Antibody Fv variants against a streptococcal HicB antitoxin

The binder covered a mixed surface of helices, strands and loops on the type II toxin-antitoxin system HicB family antitoxin from Streptococcus. All structures and binding effects described here were computed, and none was measured.

Target sequence: MIKNYPAIFHNEANGRYWVEFPDFAGGTQGDNLEEARRNAKEFLSGVLETYYIEKMPLPDPSNLDTLCTCDGHVEFVEV

Starting Fv: VH: QVQLVQSGAEVKKPGSSVKVSCKASGYRFRVFAIHWVRQAPGQGLEWMGEIQPSNGWTDYNQRFKGRVTITADESTSTAYMELSSLRSEDTAVYYCARLAYIGGKLDVIWGQGTLVTVSS VL: DIVMTQTPLSLSVTPGQPASISCRSSQSLLGSNGDTSLHWYLQKPGQSPQLLIYEVSNRASGVPDRFSGSGSGTDFTLKISRVEAEDVGVYYCMQDLRNRLTFGQGTKLEIK

Computed backbone of the complex, before any changes:
């Protein structure tokens, strides 16, 4: 039903982004924010598909209240 | 069953390169990071880097200063670690590992390790 | 990089007695999701490392309840309430904050 997980977008010094998914052991990157957003959707879609196929229980999405976003900003990624 | 099977032991001369393989089975390779960790004889564990197989994104331990290259081939479900400009202190067992959070629990699978001996 | 410091580096224990291993990190291991990214491994002789405790205090599957973890901030402890012969090996603390791994130096546990 809900396929919405928070992602933390970290802007690197060279203008690139790396994207952290706090509820998974993984992430992705992009050369700019728009690419990072696309890659984040693709990453999350692949992770959720794998969990579904492998019958692995999904983690509950982290709440914004509990997230540390010190050097980044949060966007919820929906697939 | 989930497992990581590594290539066999190697003996190398200083200045050469080694490429260790790590074949995954029993799970969908492309989604989960593969980490590389080494252990010199009688010493502790040292992280070398990681790869996300689906997009090729890598992150490296700066101590290796561009001597390490990690790659992945989705078609064979195999990750590779190449270490160049070998020195005698690079003699170690090299491990691959897959880390994943499944239902909030950390799940870790280690390869069996690959001994690389660097000697003249 | 986050430095992990273990003490002691070597521990000799009489069977049935408790053991305690400390791990200190150079900075907070609090992850972005509110969980603490500190884990413990046992490497038995001739084997790959195996996970004992994840996120400070959670036992991995199949790990006996004589193993417990505690701590917060930068100071963490692994305790074995009654050491058994099968517990020999090298214990490592490890952090995985932002998917970058660092390990403590290891603590070799031997039976006296």
């Amino acid at each position: 039903m809900i396929k919405n997980y928070p992602a933390i977008f970290h802007n690197e010094a060279n203008g690139r982004y790396w994207v952290e998914f706090p509820d998974f052991a993984g992430g992705t990157q992009g050369d700019n924010l728009e690419e990072a957003r696309r890659n984040a959707k693709e990453f999350l879609s692949g992770v959720l598909e794998t969990y579904y196929i492998e019958k692995m229980p999904l983690p509950d999405p982290s709440n914004l209240d509990t997230l540390c976003t010190c050097d980044g900003h949060v966007e919820f990624v929906e697939v | 069953q989930v497992q990581l099977v590594q290539s066999g032991a190697e003996v190398k001369k200083p200045g050469s390169s080694v490429k260790v393989s790590c074949k995954a089975s029993g799970y969908r390779f492309r989604v989960f990071a593969i980490h590389w960790v080494r252990q010199a004889p009688g010493q502790g564990l040292e992280w070398m880097g990681e790869i996300q197989p689906s997009n090729g994104w890598t992150d490296y331990n700066q101590r290796f200063k561009g001597r390490v290259t990690i790659t992945a081939d989705e078609s064979t479900s195999t990750a590779y670690m190449e270490l160049s400009s070998l020195r005698s202190e690079d003699t170690a067992v090299y491990y691959c590992a897959r880390l994943a959070y499944i239902g909030g629990k950390l799940d870790v699978i280690w390869g069996q390790g690959t001994l690389v001996t660097v000697s003249s | 990089d986050i430095v992990m410091t273990q003490t002691p580096l070597s521990l000799s224990v009489t069977p049935g007695q408790p053991a305690s291993i400390s791990c200190r990190s150079s900075q907070s291991l609090l992850g972005s999701n509110g969980d603490t990214s500190l884990h413990w491994y046992l490497q038995k002789p001739g084997q790959s490392p195996q996970l004992l405790i994840y996120e400070v205090s959670n036992r991995a599957s199949g790990v006996p309840d004589r193993f417990s973890g505690s701590g917060s901030g930068t100071d963490f402890t692994l305790k074995i309430s009654r050491v058994e012969a099968e517990d020999v090996g090298v214990y490592y603390c490890m952090q995985d904050l932002r998917n970058r791994l660092t390990f403590g130096q290891g603590t070799k546990l031997e039976i006296k």

Numbering runs sequentially along each chain. Binder residues carry VH or VL, and unprefixed residues belong to the target. Each design was made from, and compared with, the best one so far, called the working design.

1. VL G34E replaced a CDR-L1 glycine that grazed Thr66. The mutation weakened predicted binding and was dropped. No reliable pose emerged, so the cause was uncertain, though the loop may have lacked room for a charged side chain.

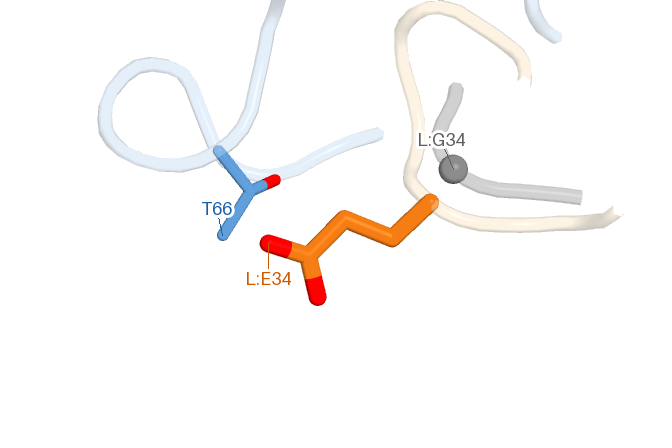
VL G34E beside Thr66, with the old residue gray, the new one orange and the target blue. Dashes in these pictures mark polar contacts in a single prediction; the text goes by what most predictions agree on, which may be fewer bonds.

2. VL N33Y changed an asparagine that lay against Pro22 and hydrogen-bonded to its backbone. With this mutation, recognition of the target was predicted to deteriorate, and the asparagine stayed. The variant could not be placed with confidence; a bulky ring may have fitted poorly where a small amide had sat.

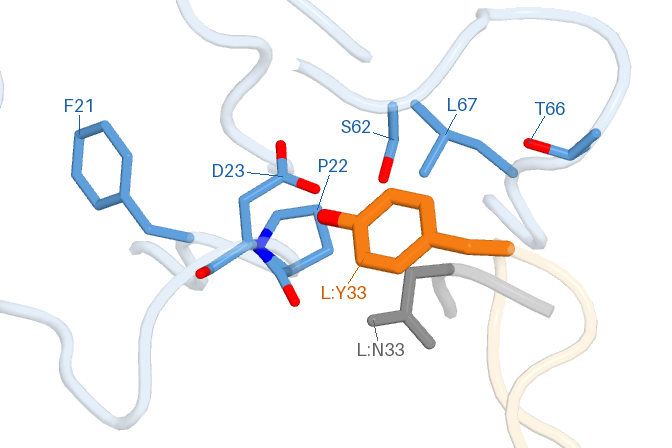
VL N33Y laid onto the earlier pose, near Pro22, Asp23, Thr66 and Leu67.

3. VH V31I and VH I102E altered a valine nestled against Gly46, Val47 and Thr50 and an isoleucine resting on Met56 and Pro57. The pair amounted to a large downgrade in computed binding and was discarded. The new contacts were unresolved. A charge facing nonpolar residues was a plausible cause, as was crowding against the helix.

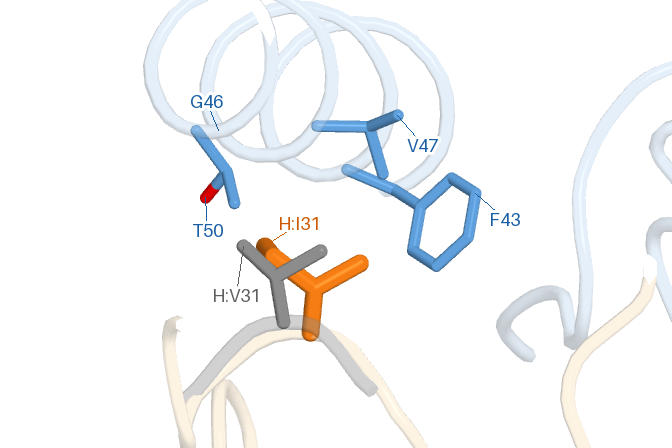
VH V31I with Phe43, Gly46, Val47 and Thr50.

4. VH Q52K replaced a glutamine that skimmed Ala25, Gly26, Gly27 and Phe43, and VH L99R a leucine that just reached Ala25. Together they weakened modelled binding, and neither was kept. No dependable pose was found, but partly burying long, positively charged side chains may have been costly.

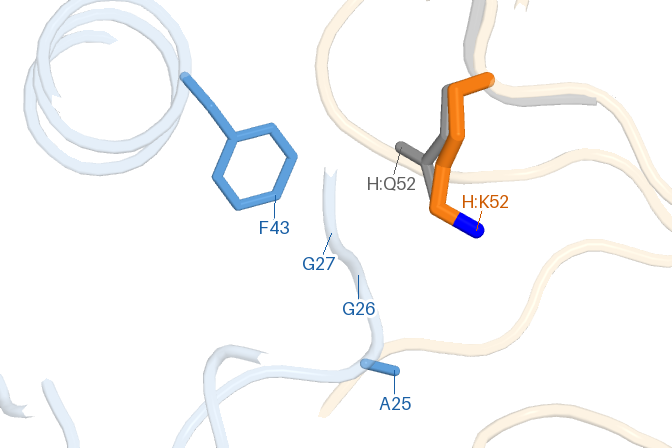
VH Q52K laid onto the earlier pose, near Ala25, Gly26, Gly27 and Phe43.

5. VH Y101M and VH I102Y changed neighbours in CDR-H3. The tyrosine had touched Ala25 and hydrogen-bonded through its backbone to Tyr51, while the isoleucine had met Met56 and Pro57. Once both were made, predicted recognition deteriorated, so the starting Fv remained the working design. The pose was uncertain; moving the ring along the loop perhaps spoiled its fit.

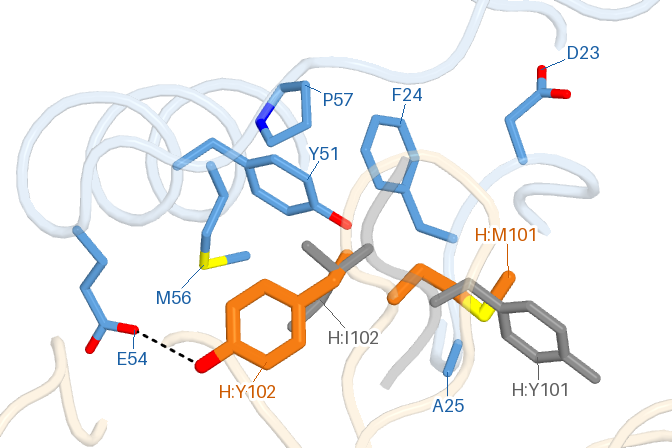
VH Y101M and VH I102Y with Ala25, Tyr51, Met56 and Pro57.

6. VH R28L replaced a CDR-H1 arginine lying against Thr50 and Ile53. It counted as a predicted upgrade to binding and entered the working design. The leucine met Glu49 and Ile53, and the pose shifted. VH Arg30 gained a salt bridge to Glu49, VH Asn55 a hydrogen bond to Asn39, and the VH Gly103 backbone a hydrogen bond to Tyr51. Meanwhile VH Val31 left Thr50, and VH Phe32 left Tyr51 and Met56. A shorter, neutral side chain probably let the loop settle more favorably along the helix.

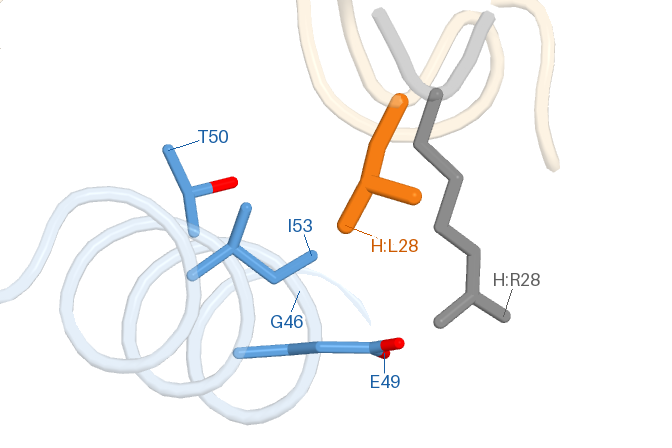
VH R28L near Glu49, Thr50 and Ile53, with the old binder laid onto the new pose.

7. VH I102L changed an isoleucine that now only brushed Thr50, Tyr51 and Met56. The mutation strengthened predicted binding and was carried forward. The leucine settled against Met56, while VL Arg98 gained contact with His10 and a salt bridge to Asp71. Moving the side-chain branch away from the backbone likely improved the nonpolar fit to the methionine.

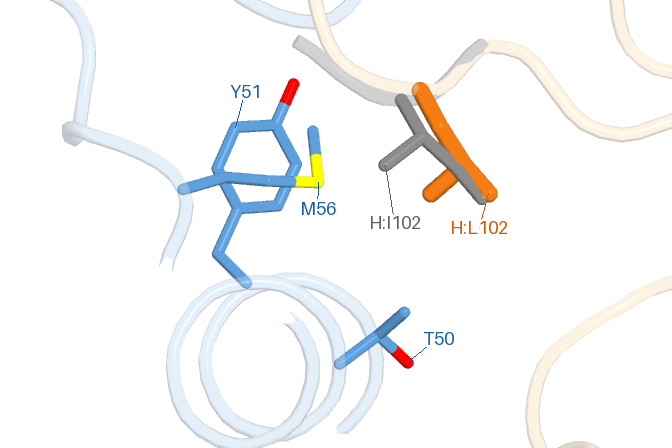
VH I102L with Thr50, Tyr51 and Met56.

8. VH L28I altered the leucine on Glu49 and Ile53, and VH G103S the glycine whose backbone bonded to Tyr51. With both in place, computed recognition deteriorated sharply, and they were set aside. The isoleucine added Thr50 and the serine kept the backbone bond, but VH Trp57 lost its hydrogen bond to Asp31, and VL Arg98 lost its His10 contact and Glu12 salt bridge. Small local changes seemed to have unsettled distant parts of the interface.

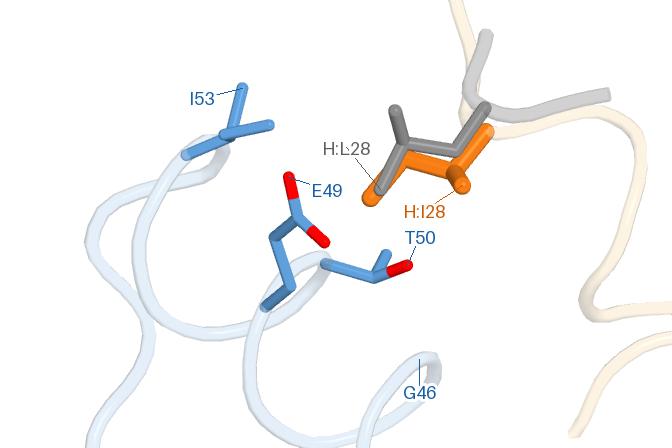
VH L28I with Gly46, Glu49, Thr50 and Ile53.

9. VH G103Y, made alone, put a ring on the glycine bonded to Tyr51. It was a downgrade in modelled binding and was not retained. The backbone bond survived and the tyrosine added contact with Met56 and Pro57, so the contacts did not explain the result. The loop may have needed a backbone shape that glycine adopts most easily.

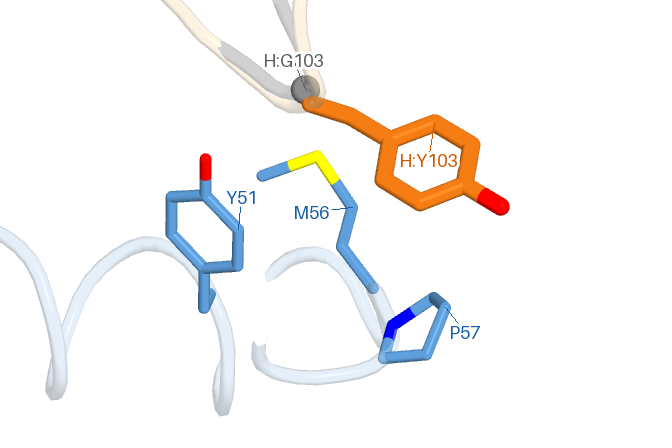
VH G103Y with Tyr51, Met56 and Pro57.

10. VH G103H gave the same glycine, beside Tyr51, a smaller and more polar ring. This weakened predicted binding, and glycine stayed. Histidine also held the backbone bond and reached Met56 and Pro57, but VL Arg98 lost its salt bridge to Asp71. The added packing apparently did not repay the loss of glycine's flexibility.

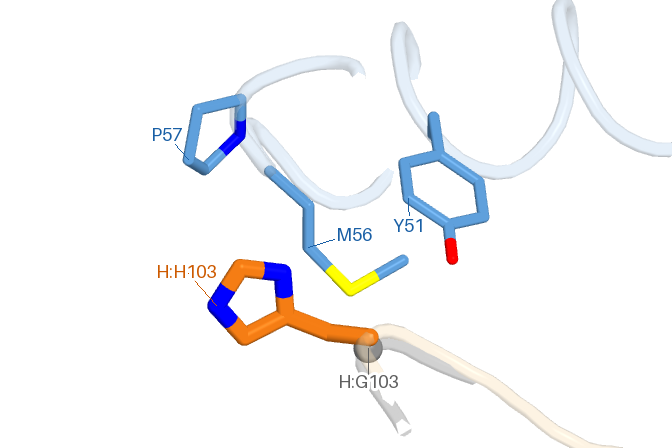
VH G103H with Tyr51, Met56 and Pro57.

11. VH L28I, at the leucine touching Glu49 and Ile53, was paired with VL L30V, at a residue with no lasting target contact. Recognition was predicted to deteriorate, and neither was adopted. The isoleucine again added Thr50, and the valine made no stable contact. VH Trp57 left Gly30, and VL Arg98 lost its His10 contact and its backbone bond to Gln29. Branching near the backbone at VH 28 may have disturbed the pose, although that mutation was never tested alone.

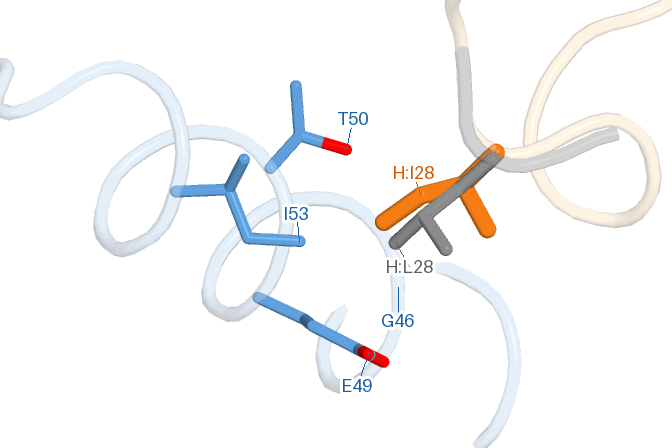
VH L28I beside Gly46, Glu49, Thr50 and Ile53.

12. VH W57F replaced a CDR-H2 tryptophan that covered Arg16, Gln29 and Gly30 and hydrogen-bonded to Asp31, while VL G31R replaced a glycine grazing Glu20. The pair was a computed upgrade to binding and joined the working design. Phenylalanine lay against the same residues without the hydrogen bond, and arginine only brushed Glu20 and Ala25. VH Leu28 gained Gly46, VH Val31 gained Phe43, and VH Gln52 bonded to the Gly27 backbone. VH Asn55 lost its bond to Asn39, and VL Asn33 its hold on Pro22. The smaller ring may have let VH sit closer, or the arginine may have suited the acidic surroundings; their effects were not separated.

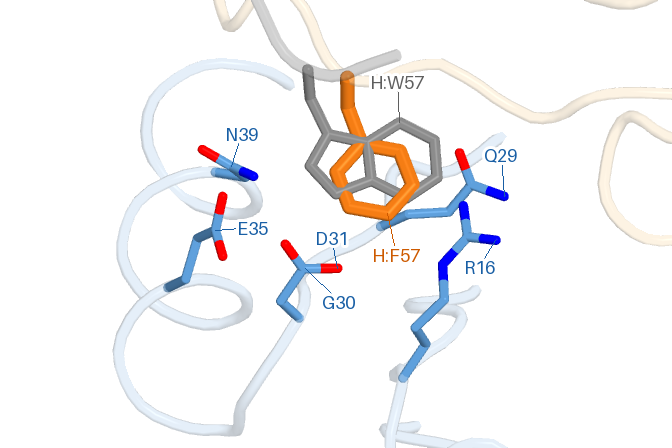
VH W57F with Arg16, Gln29, Gly30 and Asp31.

13. VL R31G removed the arginine near Glu20 and Ala25, and VL N33Y changed an asparagine now loosely touching Pro22, Thr66 and Leu67. They weakened predicted binding and were dropped. The glycine made no stable contact, while the tyrosine lay on Glu20 and Pro22. VL Ser32 gained a hydrogen bond to His10 but lost its backbone bond to Glu20, VH Asn55 lost its bond to Thr28, and VH Phe57 left Asp31. The ring may have displaced the loop, consistent with design 2, though losing the arginine could also have mattered.

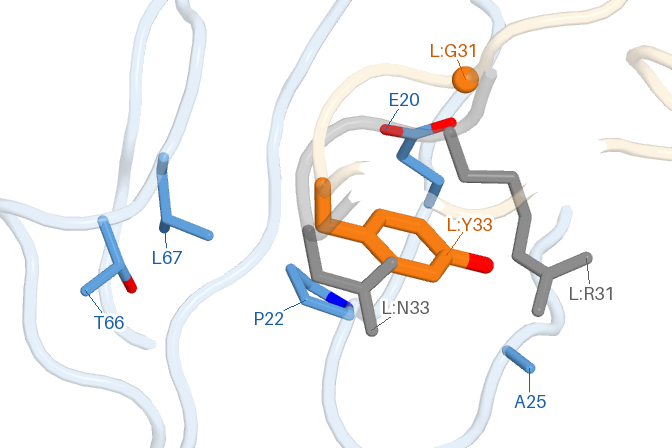
VL N33Y and VL R31G with Glu20, Pro22, Ala25, Thr66 and Leu67.

14. VH L102V shortened the leucine on Met56. VL R98H replaced a CDR-L3 arginine that lay against His10 and Trp18 and formed salt bridges with Glu12 and Asp71. With these mutations, modelled recognition deteriorated greatly, and the working design stood. Valine touched Thr50 and Met56, but histidine kept only Trp18. Among other rearrangements, VH Leu28 left Gly46 and VH Val31 left Phe43. Losing the arginine's reach and charge was a likely cause, though the valine may have contributed.

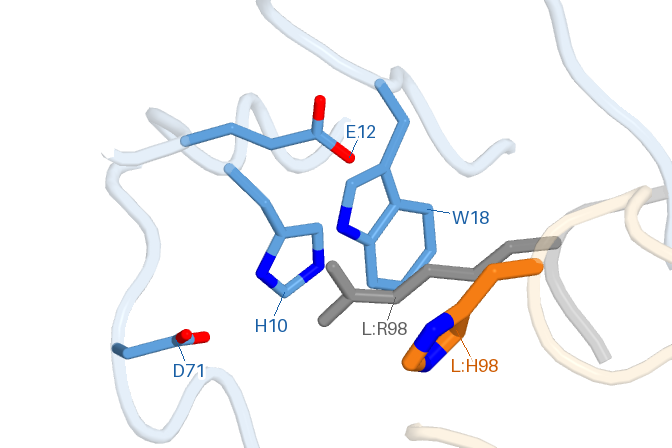
VL R98H with His10, Glu12, Trp18 and Asp71.

15. VH G103A changed the glycine bonded to Tyr51, and VL R98N the arginine spanning His10, Glu12, Trp18 and Asp71. The combination was a predicted downgrade and was not kept. Alanine preserved the backbone bond, while asparagine touched only Trp18. VL Asn33 regained its bond to Pro22, but the VH contacts with Gly46 and Phe43 again disappeared. Either a stiffer CDR-H3 or a short, neutral residue at VL 98 could have been responsible.

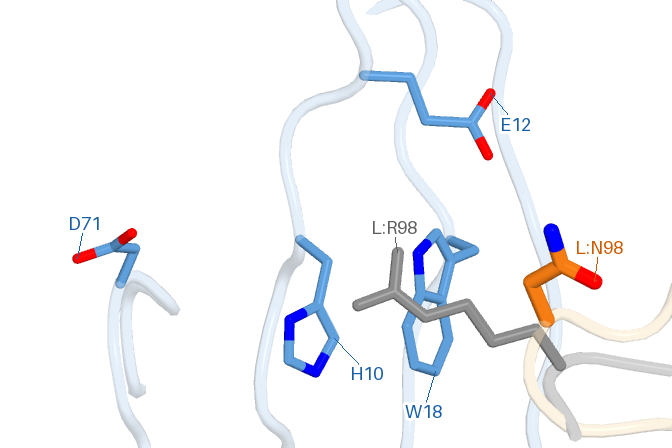
VL R98N with His10, Glu12, Trp18 and Asp71.

16. VH E50Q altered a glutamate that just reached Gln29, and VL R98W replaced the same salt-bridging arginine. They left predicted binding about unchanged, and the working design was retained. Glutamine hydrogen-bonded to Gln29, and tryptophan covered His10, Glu12 and Trp18 without salt bridges. The broad ring, the new hydrogen bond or both may have offset the lost charge pairing.

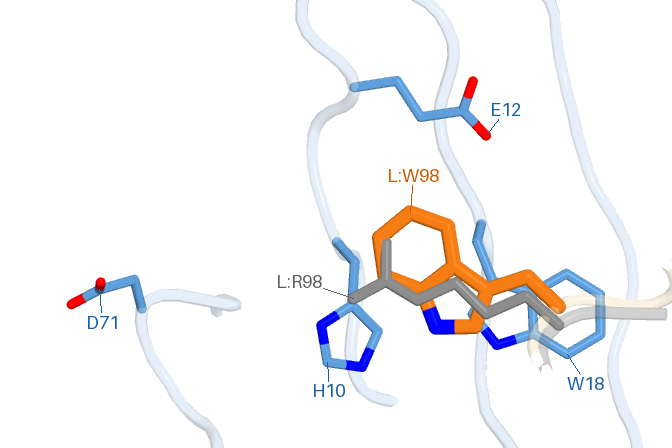
VL R98W with His10, Glu12, Trp18 and Asp71.

Design 12 was the best overall, carrying VH R28L, VH W57F, VH I102L and VL G31R. Its predicted binding was far better than that of the starting Fv, and its interface was modelled with confidence.

Final Fv: VH: QVQLVQSGAEVKKPGSSVKVSCKASGYLFRVFAIHWVRQAPGQGLEWMGEIQPSNGFTDYNQRFKGRVTITADESTSTAYMELSSLRSEDTAVYYCARLAYLGGKLDVIWGQGTLVTVSS VL: DIVMTQTPLSLSVTPGQPASISCRSSQSLLRSNGDTSLHWYLQKPGQSPQLLIYEVSNRASGVPDRFSGSGSGTDFTLKISRVEAEDVGVYYCMQDLRNRLTFGQGTKLEIK

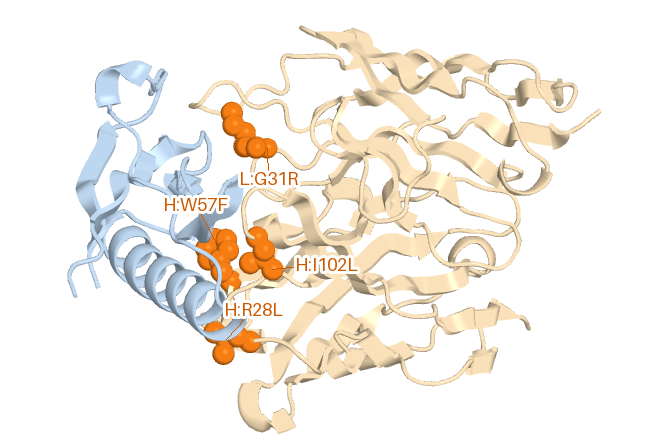
The final complex, with the target pale blue, the binder pale orange and side chains that differ from the start as orange spheres.

Along the target helix from Phe43 to Thr50, the predictions favored leucine at VH 28, supported by nonpolar VH Val31 and VH Phe32 and a salt bridge from VH Arg30 to Glu49. In CDR-H3 they favored leucine at VH 102 against Met56 and glycine at VH 103 beside Tyr51, with VH Tyr101 on Ala25. Across the strands, the preferred design placed phenylalanine at VH 57, introduced together with arginine at VL 31, among polar partners: VH Gln52 and VH Asn55 for Thr28, and VH Asp59 for Arg16. VL Ser32 bonded to Glu20 and Cys68. VL 98 appeared to need a large side chain spanning His10, Glu12 and Trp18, either arginine or, alongside VH E50Q, tryptophan.

The predictions disfavored rings at VH 103, tyrosine at VL 33 and glutamate at VL 34. Less directly, from paired mutations, they argued against isoleucine at VH 28, even small side chains at VH 103, new charges at VH 52, 99 or 102, and shorter residues at VL 98. Extra contact at a mutated position was a poor guide to predicted binding unless the rest of the interface was weighed with it.